The binder covers a surface of loops and short helices on its target, a bacterial bifunctional deaminase-reductase C-terminal domain-containing protein. The site combines acidic loops, a basic patch and a stretch of aromatic and proline side chains.

Target sequence: MQISAFIATSLDGFIARPDQSIDWLENATSDATEDYGYEAFVKDISSVVMGRKTFQRILTFPQWPFQHQRVIVLSQTMKAVPPSLKDSVQLFDGTPGQLVEILGAEGDTHVYVDGSRAIQSFIDENLLTDITLTTLPILIGDGVSLFGHLDRDVPLKHVSTKAFQNGFVQSHYLFSNCRL

The starting design is a three-helix minibinder of 65 residues: MKKMSELSDEEKGFLYAIGFKLVLMVPKEDVENRIKLRSLLHRAVYENDDQANEDFFELFLKVRR

The predicted pose of the binder on its target:
């Protein structure tokens, strides 16, 4: 089972401004024909893992956008999902390790972990298999750190790097200590 | 359902971030719809356009992979 992150940062390591805005990313991605490999990545995703805050924001949308993926929401405080989503969304109040055990037993092949907190929690348990990181040629100075505080060094193995004409650099890394 | 003018900057930031990822899930060869979706998302968030917000998700669900 592959457990992957696919995410962009500023050159100084932030995924968003302190207010969660991504204006710096929008301004840099004016070419509508470029998707940085995201379409190919999501095509093989069987399950998406996200945090409660992200899920609650998506619930404010006019329509649920994830018709073809199972969504798993990490939360110890949520008790139920809206009835209309019972077949598409699962709440999970256990650890990343417990979740990975369940998904593996159910035959999941490729899991997408999104959001800095969820990514950090999987890294902490050595459960993230790989990351595709797109770095933008901008310093924003402050914001939501992708990796946050690490209490140890986490070794990575480089797989590939691609530079785009707009100055984006995308690299793929394996987590050397991943226990999967 | 909240109106766009009732969303905080944080809520709008999350909406925009997720909406942007949804655009990337549309086949990249469908340039016309990707441009339209980006326009709708921008109007929803930065112009508080409730109809554009609804139109974004309606169009996305029709044209996604």

Helix 1 runs from target Gln20 and Arg57 toward Tyr38, helix 2 follows target residues 26 to 34, and helix 3 lies along the target loop bearing Pro62 and Pro65. All structures and binding outcomes here are computational estimates, with no measurement behind them. Each variant is made from and compared with the reference, the best design so far.

## Positions 53 and 59

N53L+L59Y is predicted to impair binding. Both sit in helix 3, where binder Asn53 rests against target Pro62 and binder Leu59 has no consistent partner. The variant cannot be placed reliably on the target, so neither substitution can be singled out.

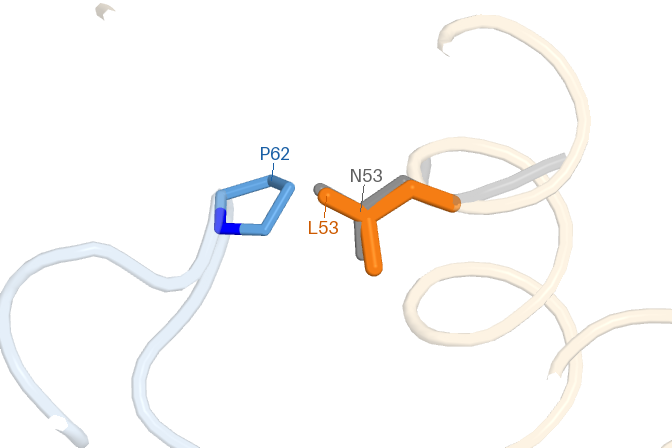
N53L beside target Pro62, with the old side chain in gray, the new one in orange and the target in blue. Each close-up shows one of several predicted models, with close polar atoms joined by dashes; the description keeps to bonds found in a majority of the models.

## Positions 21, 35, 53 and 61

K21S+I35E+N53L+L61R is predicted to be very damaging. In the reference, binder Lys21 forms a salt bridge with target Asp114, which serine cannot reproduce. Binder Ile35 lies against target Ala32, and binder Leu61 against target Gln63, Pro65 and Gln67. Charging these two nonpolar positions may add to the cost, though there is no dependable model to check.

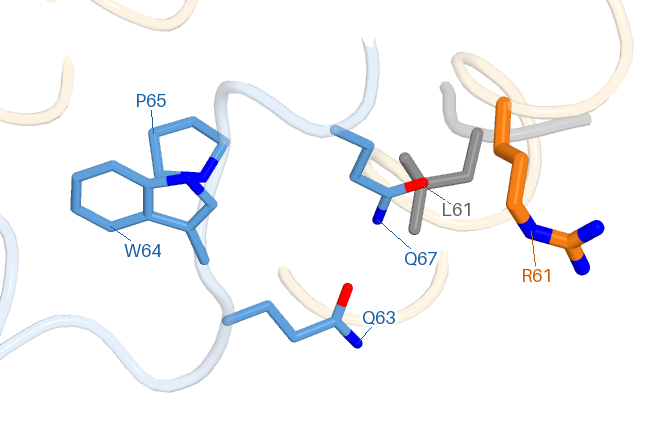
L61R with target Gln63, Trp64, Pro65 and Gln67.

## Positions 21, 25, 28 and 35

For K21G+M25R+K28G+I35K, the prediction is severely impaired binding. Binder Lys21 and Met25 originally meet target Tyr38, while binder Lys28 meets target Asp35. Glycine removes both lysine side chains and may loosen helix 1, and two hydrophobic positions become charged. The resulting arrangement is uncertain.

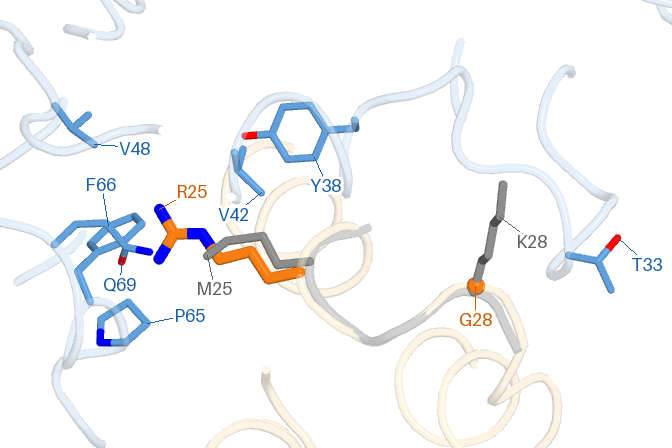
M25R and K28G laid onto the reference pose, near target Thr33, Tyr38, Val42 and Phe66.

## Position 38

R38S alone is predicted to impair binding greatly. From helix 2, binder Arg38 hydrogen-bonds to the backbone of target Thr29. Serine is probably too short to span that gap, and although the variant yields no trustworthy pose, the result suggests that arginine anchors this helix.

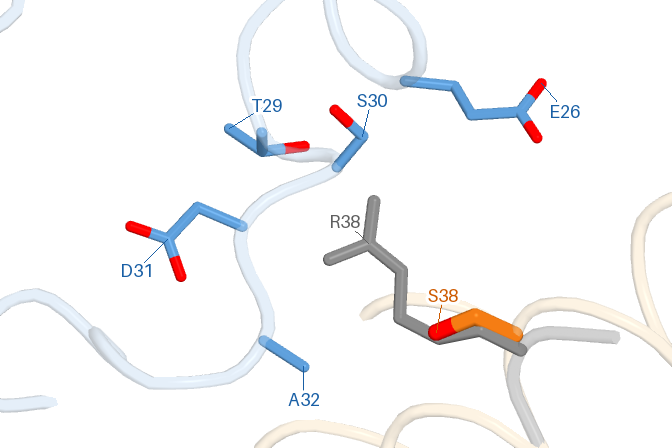
R38S with target Glu26, Thr29, Ser30, Asp31 and Ala32.

## Positions 25 and 61

M25Y+L61S is predicted to be highly damaging. A rigid ring replaces flexible binder Met25 beside target Tyr38, while serine offers the target's Pro65 loop much less surface than binder Leu61. Crowding or lost packing could be responsible, but the complex is too poorly defined to say.

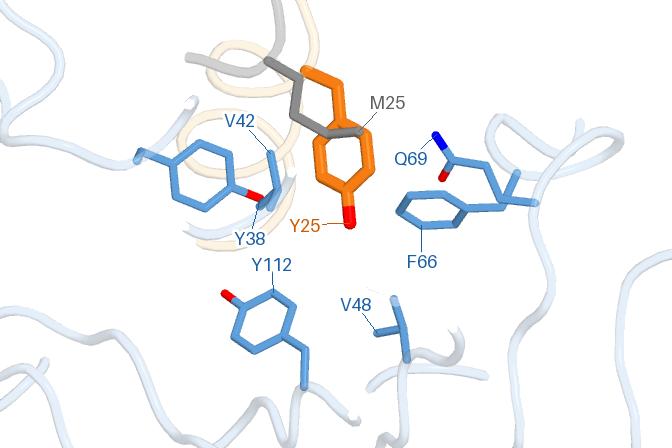
M25Y among target Tyr38, Val42, Val48, Phe66, Gln69 and Tyr112.

## Positions 4, 24, 25 and 60

Together, M4S+L24I+M25R+F60Y are predicted to impair binding sharply. Binder Met4 has no stable contact, but Leu24 and Met25 both lean on target Tyr38, and binder Phe60 on target Pro65. Altered branching and added polarity plausibly disturb this packing, although no clear binding geometry emerges.

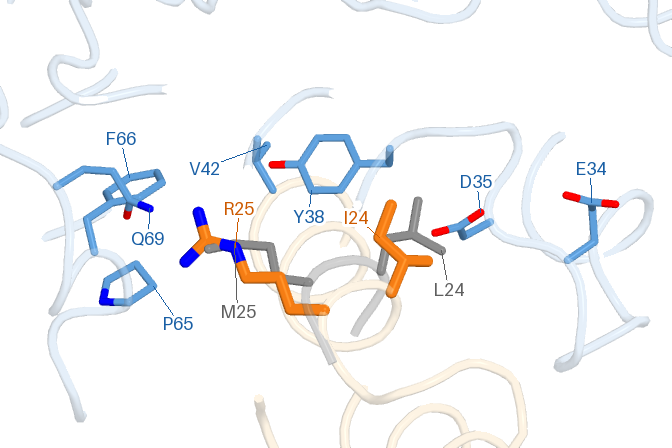
L24I and M25R near target Asp35, Tyr38, Val42 and Phe66.

## Positions 1, 17, 24 and 61

Heavy damage to binding is predicted for M1V+A17D+L24V+L61M. Binder Ala17 only grazes target Ile22, so aspartate would put a charge beside a hydrocarbon side chain. Valine also shortens the reach of binder position 24 toward target Asp35 and Tyr38. Without a reliable pose, both explanations remain guesses.

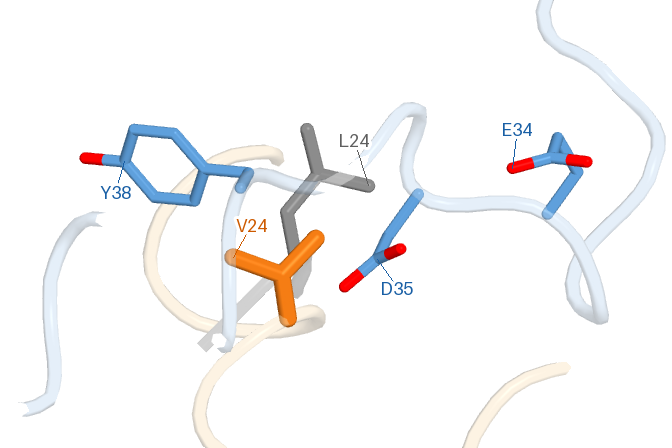
L24V with target Glu34, Asp35 and Tyr38.

## Position 13

G13N is predicted to improve binding greatly. Binder Gly13, in helix 1, hardly reaches target Gln20 and Ser21. Asparagine packs against both and hydrogen-bonds to the backbone of target Asp19, so its small amide appears to fill a polar gap. An unfavorable approach between binder Asp9 and target Asp19 also disappears. This variant becomes the reference.

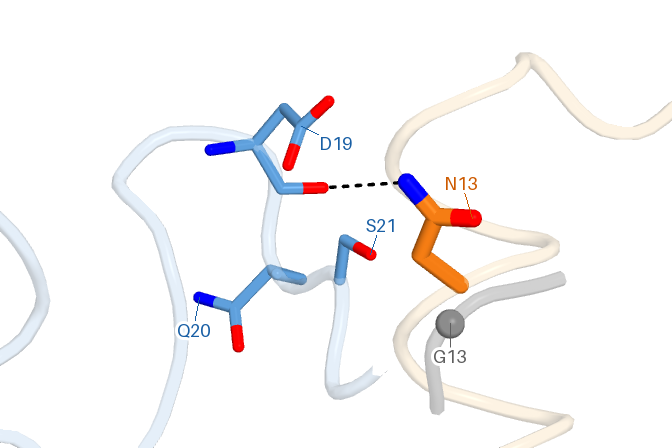
G13N with target Asp19, Gln20 and Ser21.

## Positions 14, 15, 16 and 25

F14Q+L15M+Y16M+M25R is predicted to be strongly damaging. Packing thins along helix 1: binder position 14 loses target Lys53 and Thr54, position 15 loses target Arg57 and Thr60, and position 16 loses target Ile22 and its hydrogen bond to Glu26. Binder Arg25 gains a hydrogen bond to target Gln69, but holding a charge against target Tyr38 and Phe66 may be costly.

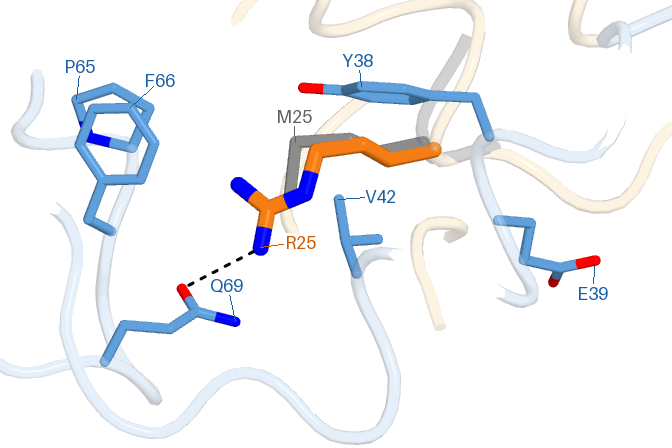
M25R among target Tyr38, Glu39, Val42, Pro65, Phe66 and Gln69.

## Positions 16 and 53

Y16H+N53F is predicted to impair binding substantially. Binder His16 keeps a hydrogen bond to target Glu26 but no longer reaches Ile22, while binder Phe53 touches target Phe61 as well as Pro62. The lost packing may matter, but these contacts hardly explain so large a decline.

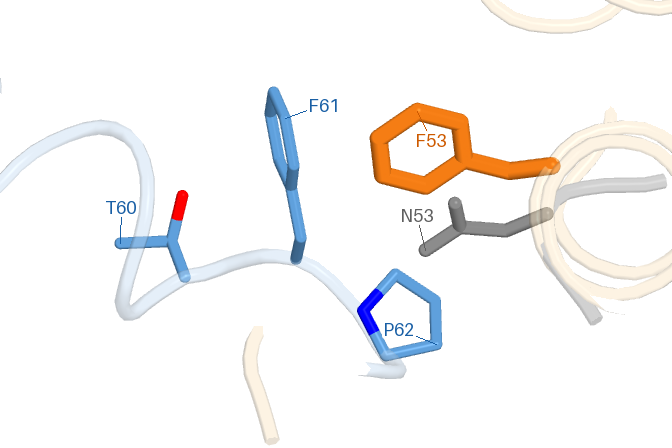
N53F with target Thr60, Phe61 and Pro62.

## Position 16

On its own, Y16M is predicted to be damaging. Methionine still lies against target Glu26, but gives up both the hydrogen bond to it and the contact with target Ile22. Tyrosine probably suits this spot because it supplies a ring and a hydroxyl together.

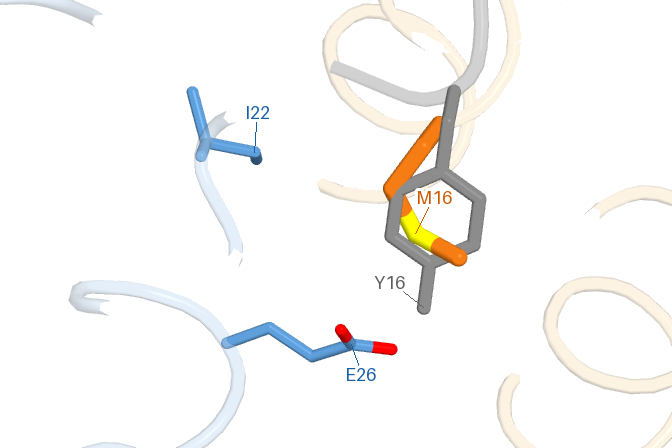
Y16M with target Ile22 and Glu26.

## Positions 14, 18, 22 and 24

Binding is predicted to be impaired by F14S+I18F+L22F+L24N, all in helix 1. Binder Phe22 adds contacts with target Ile58, Phe61 and Phe66, and binder Asn24 makes a backbone hydrogen bond to target Glu39. However, binder Ser14 loses target Lys53 and Thr54, binder Phe18 trades target Arg57 for Thr54, and binder Lys21 loses a hydrogen bond to target Tyr112. The losses apparently outweigh the added aromatic packing.

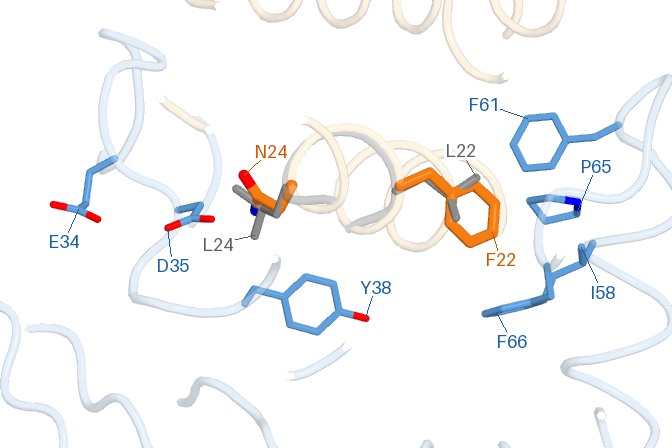
L24N and L22F with target Asp35, Tyr38, Ile58, Phe61, Pro65 and Phe66.

## Positions 7, 14, 16 and 64

L7F+F14E+Y16M+R64M is predicted to be advantageous. Where phenylalanine only packed, binder Glu14 forms salt bridges with target Lys53 and Arg57. Binder Phe7 keeps target Thr60 but leaves Arg57, and binder position 64 exchanges a hydrogen bond to target Pro65 for one from its own backbone to His68. Charge pairing is an attractive explanation, though untested in isolation. Since Y16M alone was unfavorable, the others presumably compensate for it. All four enter the reference.

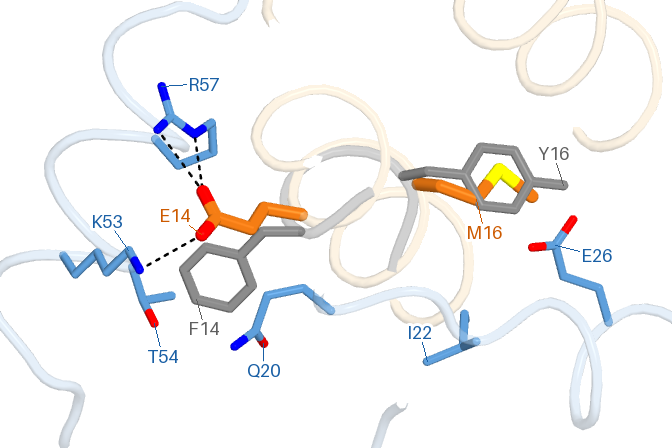
F14E and Y16M with target Gln20, Ile22, Glu26, Lys53, Thr54 and Arg57.

## Positions 15 and 58

L15I+E58D is predicted to improve binding. Binder Ile15 retains leucine's contacts with target Arg57 and Phe61. In helix 3, the shorter Asp58 hydrogen-bonds to target Gln63, which glutamate only brushed. That bond or a better isoleucine fit could account for the gain, even though binder Glu10 and Glu14 lose their salt bridges to target Lys53. Both substitutions are carried forward.

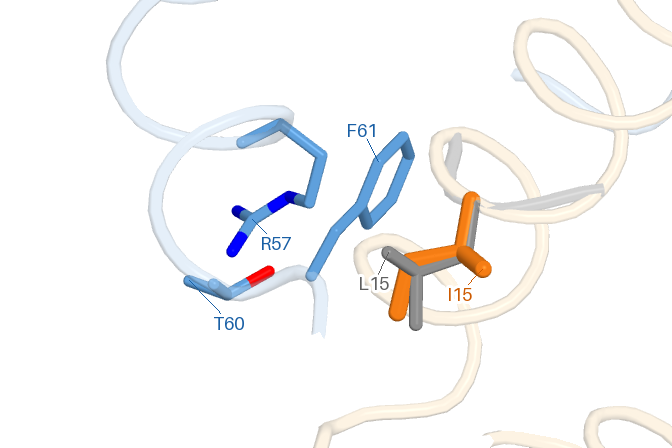
L15I with target Arg57, Thr60 and Phe61.

## Positions 27 and 53

P27A+N53V is predicted to be severely damaging. Binder Pro27 scarcely meets target Glu39, but may stiffen the loop after helix 1. Valine, a modest helix former, replaces binder Asn53 beside target Pro62. Either could upset the binder's shape, but the variant's placement is unresolved.

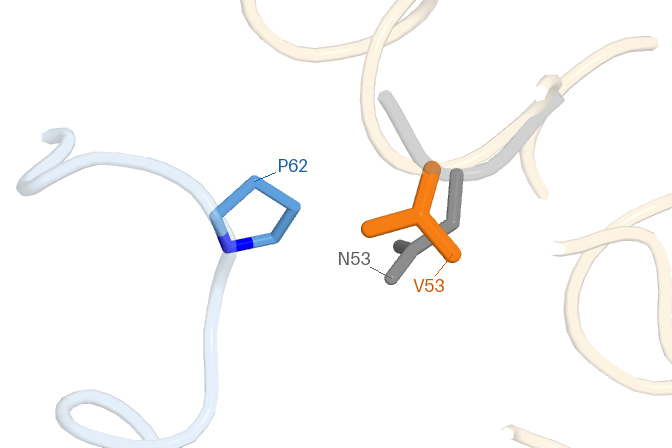
N53V laid onto the reference pose, beside target Pro62.

## Position 31

V31T is predicted to be tolerated, leaving binding about the same. Both side chains rest on target Thr33 from helix 2, and their similar shapes probably make them interchangeable here. The reference keeps valine.

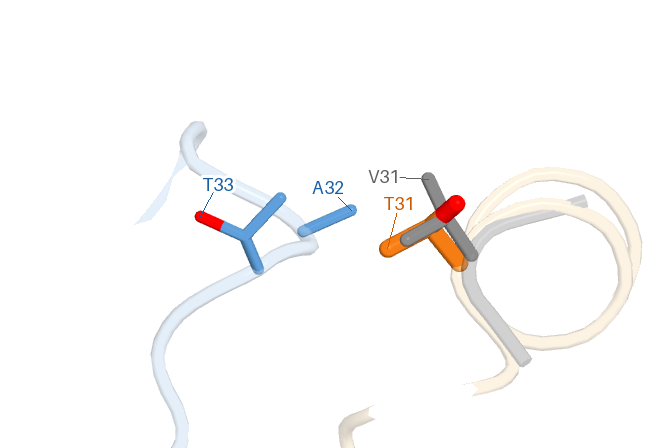
V31T with target Ala32 and Thr33.

## Position 53

Little change in binding is predicted for N53F. The ring keeps the contact with target Pro62 and adds Phe61 without evident benefit, so asparagine stays. This points toward Y16H as the problem in the earlier pair, although the reference has since changed.

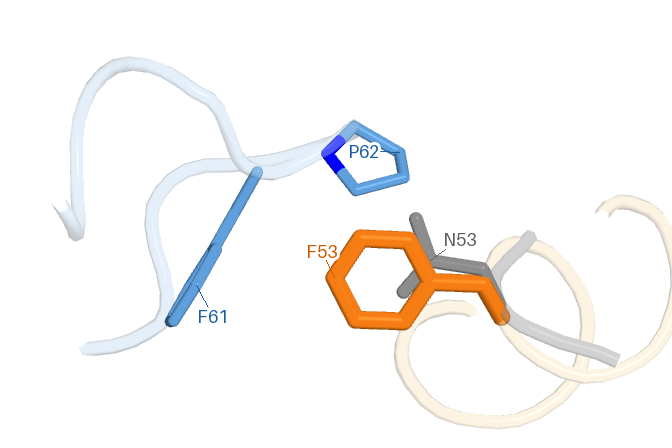
N53F with target Phe61 and Pro62.

## The resulting design

The best design is the L15I+E58D variant, which carries L7F+G13N+F14E+L15I+Y16M+E58D+R64M relative to the start. Its interface is confidently modelled, and it is predicted to bind far better than the starting design.

Final sequence: MKKMSEFSDEEKNEIMAIGFKLVLMVPKEDVENRIKLRSLLHRAVYENDDQANEDFFDLFLKVMR

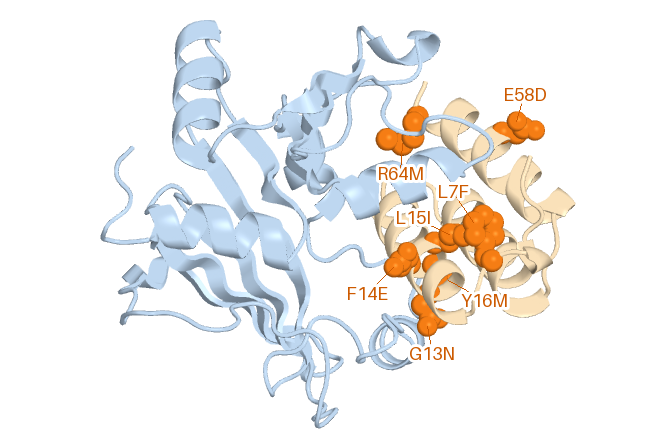
The final complex, with the target in pale blue, the binder in pale orange and side chains that differ from the start as orange spheres.

## What this target wants

The predictions favor polar side chains that reach the backbone of the target's loops. The clearest cases, each isolated by a single substitution, are binder Asn13 at target Asp19 and binder Arg38 at target Thr29. With support only from combined substitutions, they also favor binder Glu14 facing target Arg57, binder Ile15 against target Phe61 and binder Asp58 beside target Gln63.

Grouped results likewise suggest keeping binder Lys21 paired with target Asp114, binder Leu24 and Met25 on target Tyr38, and binder Phe60 and Leu61 on target Pro65. At binder position 16, the direct comparison favors tyrosine, despite the final methionine. Binder position 31 accepts threonine, and position 53 accepts phenylalanine.

The predictions argue against shortening binder Arg38 and, less directly, against charging the hydrophobic contact positions or replacing binder Pro27. Extra aromatic contact alone is no assurance of better predicted binding.